Redesigning a nanobody against Fumarase D

Our starting design was a 122-residue nanobody, modelled against a largely helical surface of Fumarase D from Enterobacterales.

Target sequence: MDYENNEEEAAMLANAIGIAVVRLIANGVTISRDNLSDELERTRRELGNVIGKAVNRDAAQLVRRGK

Starting nanobody: QVQLQESGGGLVQAGGSLRLSCAASGTIDSDYIMGWYRQAPGKERELVAGIIGDDDEFYADSVKGRFTISRDNAKNTVYLQMNSLKPEDTAVYYCAVSRFFLDLIGQSSAYWGQGTQVTVSS

Predicted complex (target, then binder):
């Protein structure tokens, strides 16, 4: 099932991306595809639960596929 | 399309080991996630192990410390090393791939193998 076709999963992905953007802003880091995907991967590694890891991993991949 | 072929199942005594292989064919790139499920008779299919990124792995609590998932990207193959096997591990083991790890966790997937039987006798 595609994440774009599941409203609940899409909301989790959007939330992860939003949190990552807020963290970049708070730390004075340029908002870019690379910085955003790196922040999402950092969050994945830090989380201790599989759902959180999966959300942040998938979000980072979506960001990398964007233009 | 992706086609998956599991191998390595069989009959083994409790305490023994098996190594499962899942070879993928077709168009797969490094963005696909591969994992292993199992289904015991009368039970629902459950996620056993998955590879999260290059440096992280997921294991069900029931198999932590006994099972190890690994991946050979050059061969498009994922492995499940199963040690210290118990009769409770008896099941059909399926490999699965998806572009999204959430699909694997939710037990929906774009591609599944046909499964390989693992039977652990006491």
């Amino acid at each position: 099932m595609d994440y774009e076709n599941n409203e609940e999963e899409a909301a989790m992905l959007a939330n992860a991306i939003g949190i990552a953007v807020v963290r970049l802003i708070a730390n004075g880091v340029t908002i870019s595809r690379d910085n955003l995907s790196d922040e999402l991967e950092r969050t994945r590694r830090e989380l201790g639960n599989v759902i959180g890891k999966a959300v942040n991993r998938d979000a980072a991949q979506l960001v990398r596929r964007g233009k | 399309q992706v086609q998956l072929q599991e191998s390595g199942g069989g009959l083994v005594q409790a305490g023994g080991s098996l190594r499962l292989s899942c070879a993928a064919s077709g168009t797969i790139d490094s963005d696909y996630i591969m994992g292993w499920y199992r289904q015991a008779p009368g039970k629902e299919r459950e996620l056993v192990a998955g590879i999260i990124g290059d440096d992280d792995e997921f294991y069900a609590d029931s198999v932590k410390g006994r099972f190890t998932i690994s991946r050979d990207n050059a061969k498009n193959t994922v492995y499940l090393q199963m040690n210290s096997l118990k009769p409770e591990d008896t099941a059909v083991y399926y490999c699965a791939v998806s572009r999204f790890f959430l699909d694997l966790i939710g037990q929906s997937s774009a591609y599944w193998g046909q499964g390989t039987q693992v039977t652990v006798s006491s």

Every effect described here came from scoring the interface of a predicted structure, so neither the structures nor the outcomes were measured. Residues are numbered sequentially along each chain, without an antibody numbering scheme.

All three binder loops reached the target. In CDR1, D31 and I33 met target R57. In CDR2, D55 and D56 faced a basic patch formed by target R44, R45 and K53. CDR3 laid F100, F101 and L102 along the helical surface around target A54 and D58. Each trial was compared with the best design so far, which we will call the parent.

The first trial was D31H+F101W+L102F. Binder D31 had formed a salt bridge with target R65 and a backbone hydrogen bond to R57. F101 had covered target V50 and A54, while L102 rested on E9, L13, A54 and V55. Predicted binding was weaker, and the model could not place the variant reliably. Larger rings may have crowded the helix, but the lost acid could also have mattered.

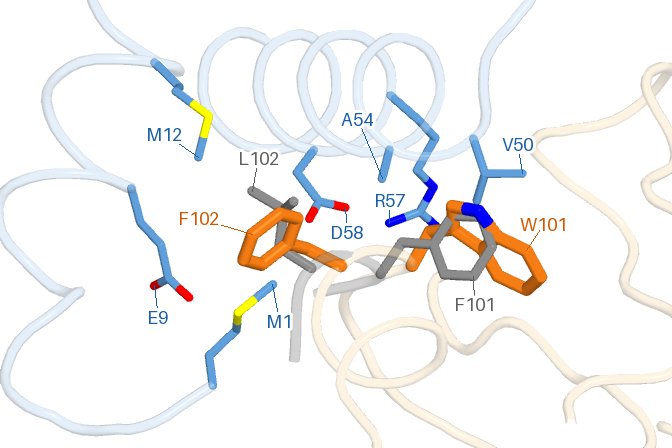
L102F and F101W near target E9, V50, A54 and D58, with old side chains in gray, new ones in orange and target residues in blue. Here and below, any dashes link polar atoms that lie close in one sampled model; only those that persist from model to model count as bonds in the text.

Trial two, D31E+F101K+L102V, changed the same positions, with their contacts to target R65, V50, A54 and V55. It ranked worse, again without a dependable pose. Glutamate preserved the negative charge, so suspicion fell more on the lysine facing a nonpolar surface or the shorter reach of valine.

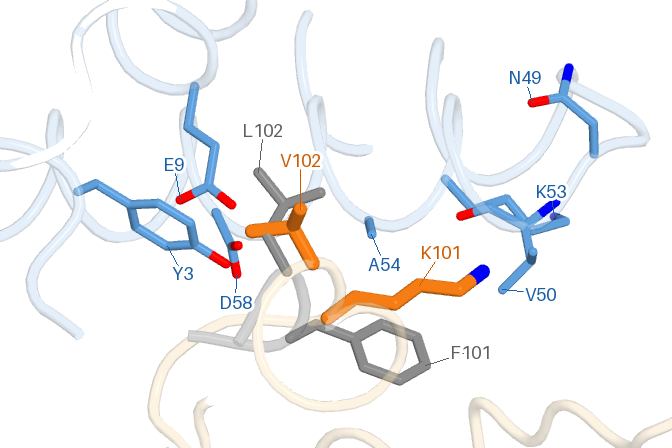
L102V and F101K, laid onto the parent's pose, near target E9, V50, K53 and A54.

Trial three was I33L+F101V+Q107G. Binder I33 had leaned on target R57, F101 had covered V50 and A54, and Q107 had no steady partner. Predicted affinity increased, and this became the parent. L33 stayed against target R57, while V101 sat on A54 and R57 and kept the backbone hydrogen bond to D58. Binder D31 gained contact with target Q61, and I105 eased away from I51. A compact side chain may have fitted better at 101, though the three changes shared the credit.

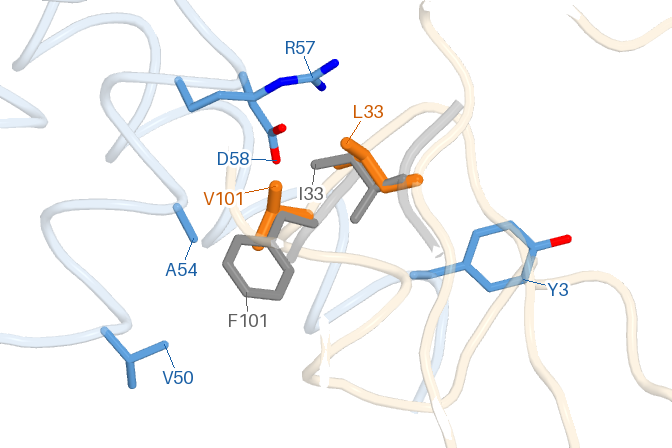
F101V and I33L with target V50, A54, R57 and D58.

Trial four, V101K, replaced that valine against target A54 and R57. Predicted binding was far weaker, and no trustworthy pose emerged. This change came alone, so the position evidently disfavored lysine, plausibly because it brought a long, positive side chain to a nonpolar spot beside an arginine.

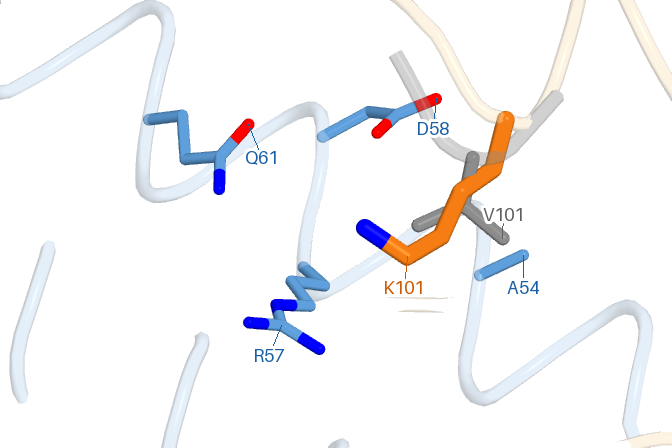
V101K beside target A54, R57, D58 and Q61.

Next came D56S+F100H+I105T. Binder D56 had paired with target R44 and K53, F100 had lain across D58 and L62, and I105 had grazed I51 and A54. The variant ranked far worse, with its placement uncertain. It had given up a charge and made two hydrophobic positions more polar, and any of these could have been responsible.

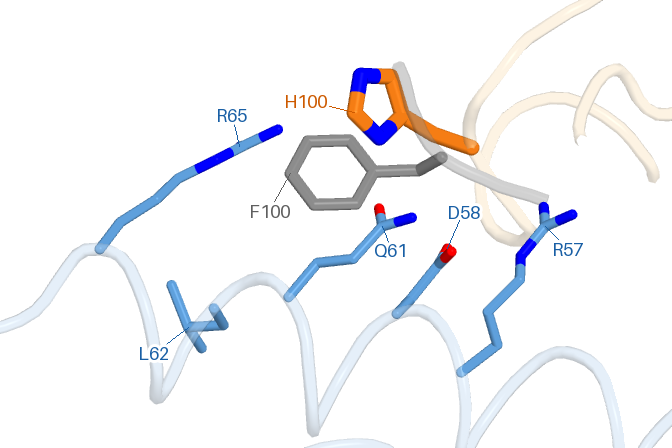
F100H among target R57, D58, Q61, L62 and R65.

Trial six combined I52V+V101T+I105H. Binder I52 had rested on target K53, V101 on A54 and R57, and I105 at the edge of I51 and A54. Predicted affinity fell steeply, leaving no pose we could interpret. Threonine is nearly the shape of valine but carries a hydroxyl, so a dislike of polarity at 101 would fit, although the other changes could equally explain the loss.

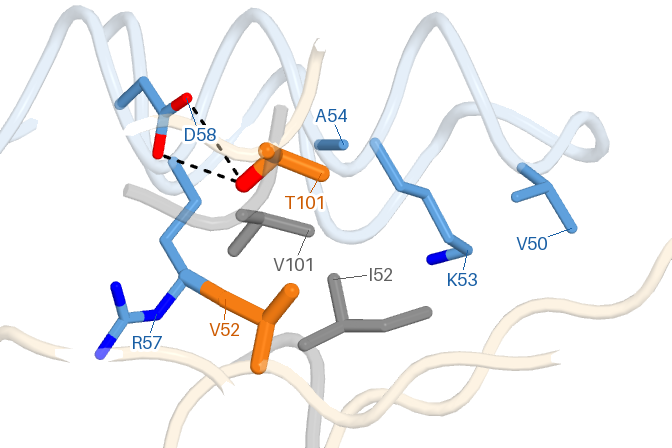
V101T and I52V near target V50, K53, A54 and R57.

In trial seven, D103E lengthened a binder acid that had sat close to the like charge of target E9. The ranking was essentially unchanged, and the parent stayed. E103 reached target M1, but it was still an acid in an acidic neighborhood, which may be why the new contact brought no gain.

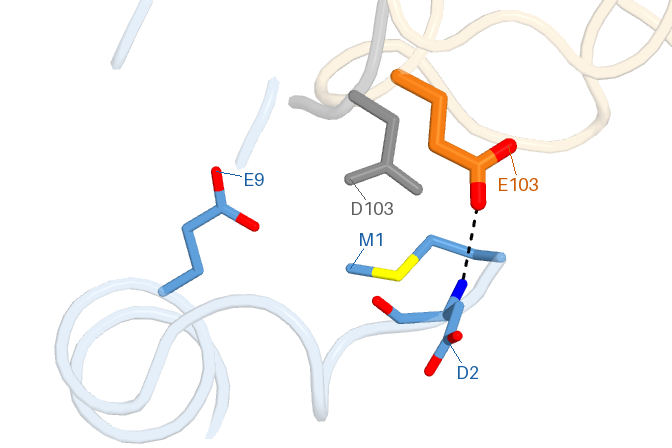
D103E with target M1, D2 and E9.

Trial eight was D31H+L33F+D103E. Binder D31 had hydrogen bonded to target R57 and Q61 and paired with R65, L33 had touched R57, and D103 had neighbored E9. Predicted binding was much weaker, and the model found no convincing arrangement. Since D103E alone had been neutral, the likelier causes lay in CDR1, with the lost acid at 31 or the added bulk at 33.

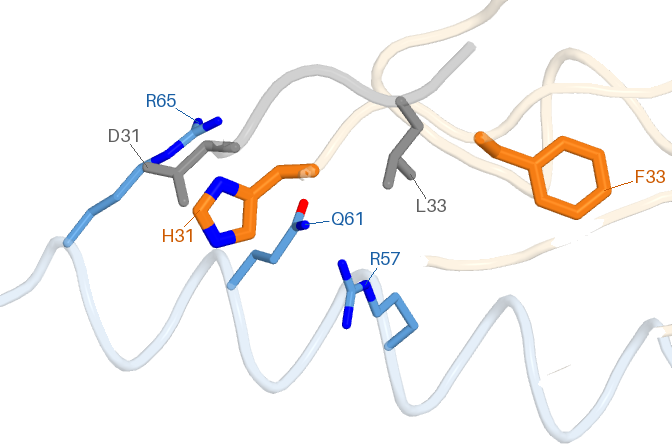
D31H and L33F near target R57, Q61 and R65.

Trial nine, S108R, changed a binder serine that had only brushed target D2. Predicted binding was stronger, and the change was carried forward. R108 formed a salt bridge with target E9. Arginine's length and positive charge probably let it use an acidic partner that serine could not reach.

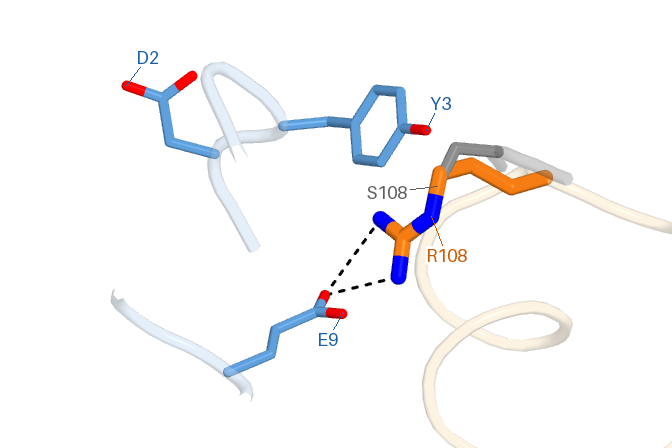
S108R near target D2, Y3 and E9.

Trial ten was D56L, at the binder acid that had bridged to target R44 and K53. It ranked far worse, and its pose was unreliable. Leucine cannot form salt bridges, so the likely cost was taking negative charge away from the basic patch with nothing to replace it.

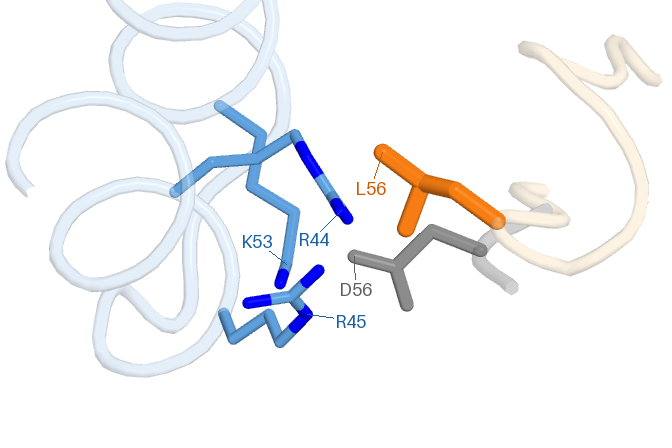
D56L, laid onto the parent's pose, beside target R44, R45 and K53.

Trial eleven was I52L+G53D+D56L. Binder I52 had rested on target K53, G53 had no lasting contact, and D56 had made those salt bridges to R44 and K53. Predicted affinity increased, giving us a new parent. Binder D53 now paired with target R44 and R45, and binder D55 picked up a salt bridge to K53. L56 lay along target K53, and L52 met R57. Elsewhere, binder D54 lost its bridge to target R44, L33 left R57, and D31 lost its hydrogen bond to Q61.

So the leucine that had been costly alone was acceptable in company. The new acid probably took over the electrostatic role, letting leucine cover the hydrocarbon stem of the lysine, though I52L may have contributed too.

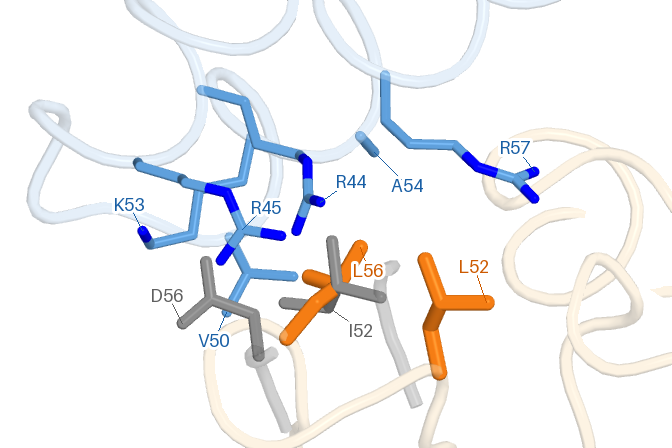
D56L and I52L with target R44, R45, K53 and R57.

Trial twelve was R99L. Binder R99 had made a backbone hydrogen bond to target R57 and lain against R65, despite their like charges. Predicted binding became far weaker. L99 kept both the bond and the contact, and binder D29 gained a salt bridge to target R65. In CDR2, however, L52, D55 and F58 lost their packing against target R57, R45 and V50, respectively. The binder may have shifted in this background, but the local contacts did not explain so large a drop.

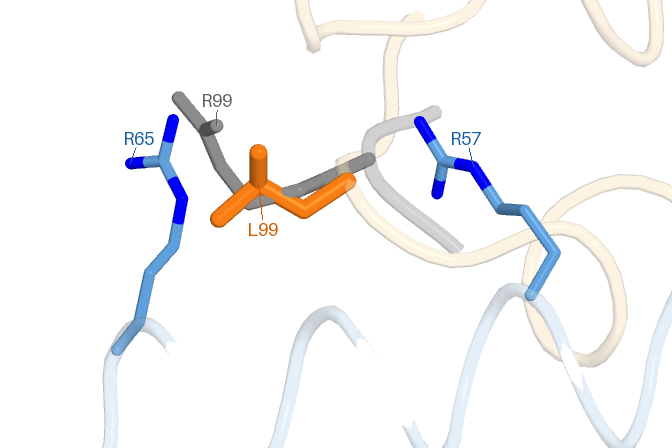
R99L with target R57 and R65.

Trial thirteen brought D53A+D55T+L102M. Binder D53 and D55 had together paired with target R44, R45 and K53, while L102 had nestled among E9, L13, A54, V55 and D58. Predicted affinity decreased sharply, and the model no longer settled on a pose. Stripping two acids from the basic patch seemed the likeliest cause, although the methionine was not tested separately.

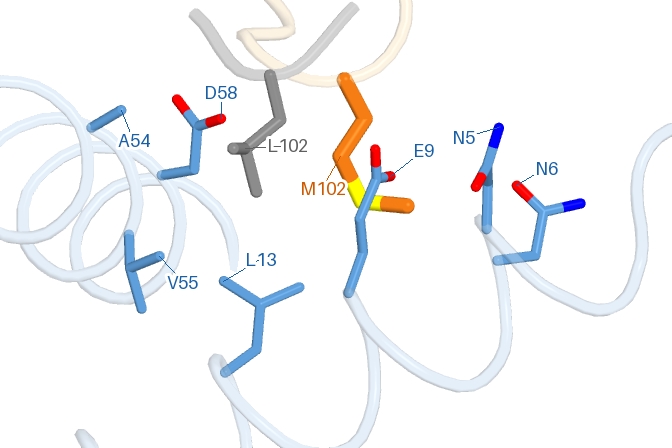
L102M, laid onto the parent's pose, near target E9, L13, A54, V55 and D58.

In trial fourteen, F58L replaced the binder ring that had rested on target V50. Predicted binding held about level, and the parent was retained. L58 only skimmed V50, which suggested that close aromatic packing there contributed little.

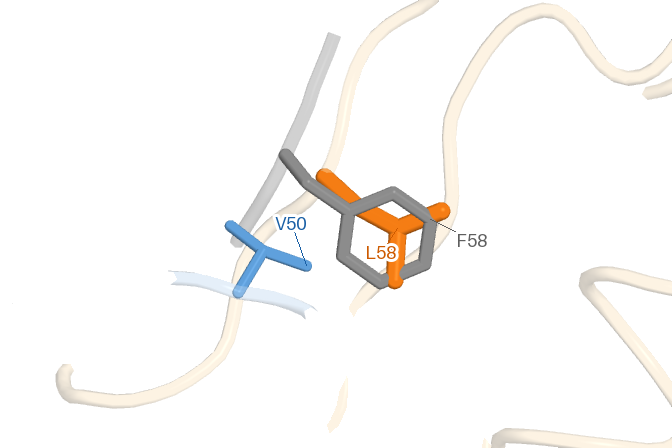
F58L next to target V50.

Trial fifteen was L56V+E57Y+L102R. Binder L56 had lain along target K53, binder E57 had grazed V50, and L102 had filled the site around target L13, A54 and V55. This variant ranked far worse and could not be placed with confidence. Arginine might have found the nearby acids, but burying its charge on that nonpolar floor was plausibly costly. The CDR2 changes could also have hurt.

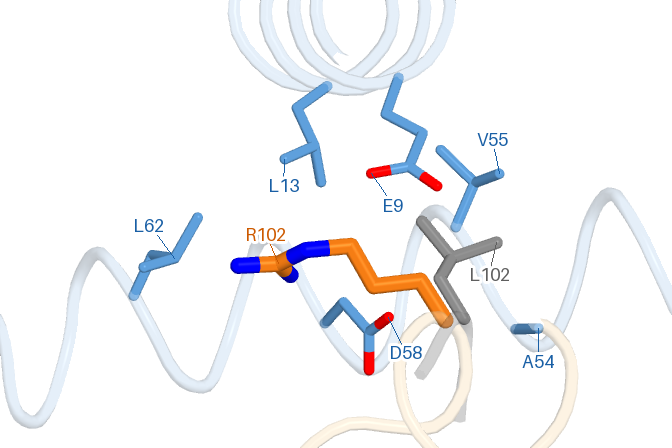
L102R among target E9, L13, A54, V55 and D58.

Trial sixteen, L33V, shortened a binder residue that by then had no steady contact with the target. It ranked better and became the parent. V33 made no steady contact either. Binder V101 gained packing against target R57 and lost it against D58, while L102 drew away from L13. The smaller side chain may have let neighboring loops settle differently, but the contacts offered no clear explanation.

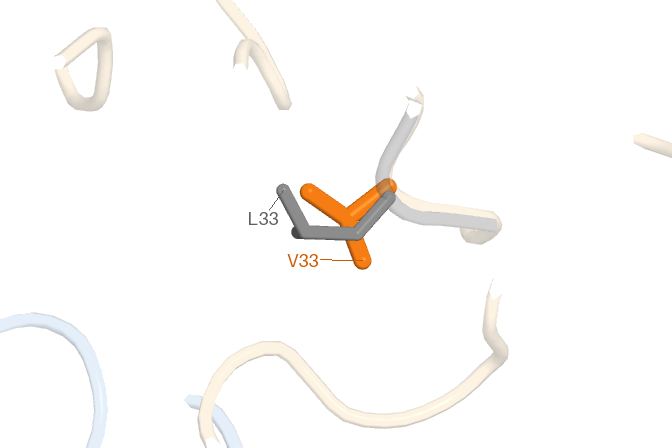
L33V, with no target residue close enough to be drawn.

Trial seventeen was E57I+R99L+G106S. Binder E57 had been at the fringe of target V50, R99 had bonded through the backbone to target R57 and sat near R65, and G106 had no regular partner. Predicted affinity hardly moved, so the parent stayed. Binder I57 still only grazed target V50, S106 brushed E9, and L99 kept the backbone bond while resting on R65. The earlier penalty for R99L did not recur, perhaps because of V33 or the accompanying changes.

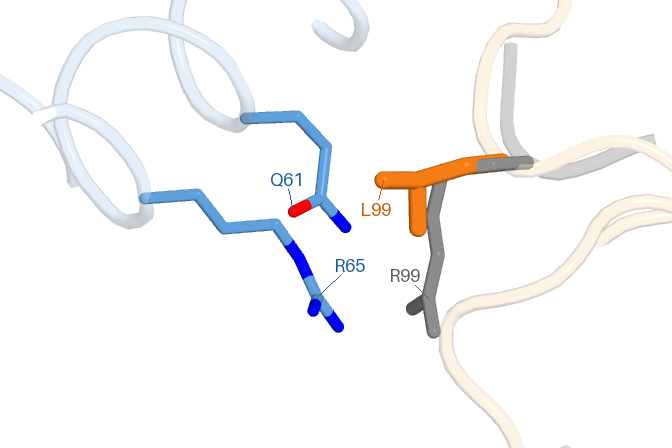
R99L near target Q61 and R65.

Trial eighteen combined I28V+R99L+I105L. Binder I28 had no stable contact, R99 had sat by target R57 and R65 as before, and I105 had lightly touched V50, I51 and A54. The variant ranked about the same and was not carried forward. V28 stayed clear of the target, L99 again lay on R65, and L105 settled against V50. Binder D31 also regained its salt bridge to target R65. These extra contacts brought no net benefit, and the effect of leucine at 99 again appeared to depend on its surroundings.

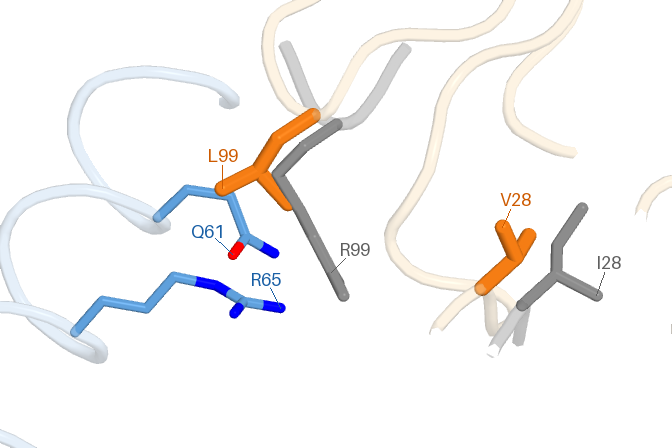
R99L and I28V, with target Q61 and R65.

The best design was therefore the one from trial sixteen. Relative to the start, it carried I33V+I52L+G53D+D56L+F101V+Q107G+S108R. It ranked far better than the starting nanobody, and its predicted interface was confident.

Final nanobody: QVQLQESGGGLVQAGGSLRLSCAASGTIDSDYVMGWYRQAPGKERELVAGILDDDLEFYADSVKGRFTISRDNAKNTVYLQMNSLKPEDTAVYYCAVSRFVLDLIGGRSAYWGQGTQVTVSS

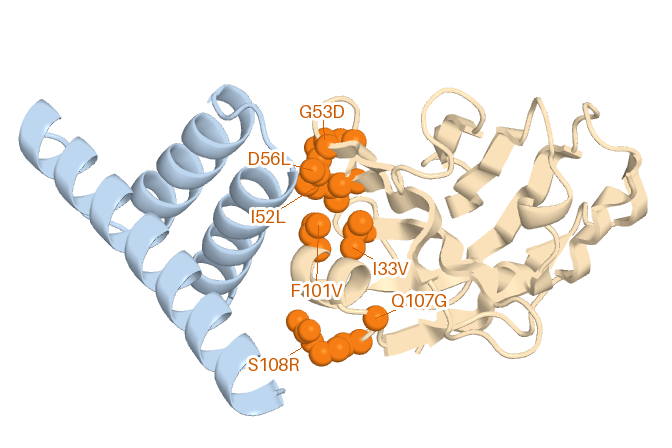
The whole final complex, with the target in pale blue, the binder in pale orange and side chains that differ from the start as orange spheres.

So what did this target want from a binder? The predictions favored a cluster of CDR2 acids, finally D53, D54 and D55, facing target R44, R45 and K53, with binder L52 and L56 lying along target R57 and K53. In CDR3 they favored a hydrophobic run: F100 over target D58, Q61 and L62, a compact V101 over A54 and R57, and L102 against E9, A54 and V55. Backbone hydrogen bonds tied binder 31 and 99 to target R57, and binder 101 and 102 to target D58. They also favored arginine at binder 108, paired with target E9, and valine over leucine at binder 33.

The predictions argued against removing CDR2 acids without replacing them, and against lysine at binder 101. Every variant that altered binder D31, F100 or L102 also ranked worse, though always with other changes present. Binder 58 and 103 tolerated conservative swaps, while leucine at 56 or 99 had to be judged together with the rest of the design.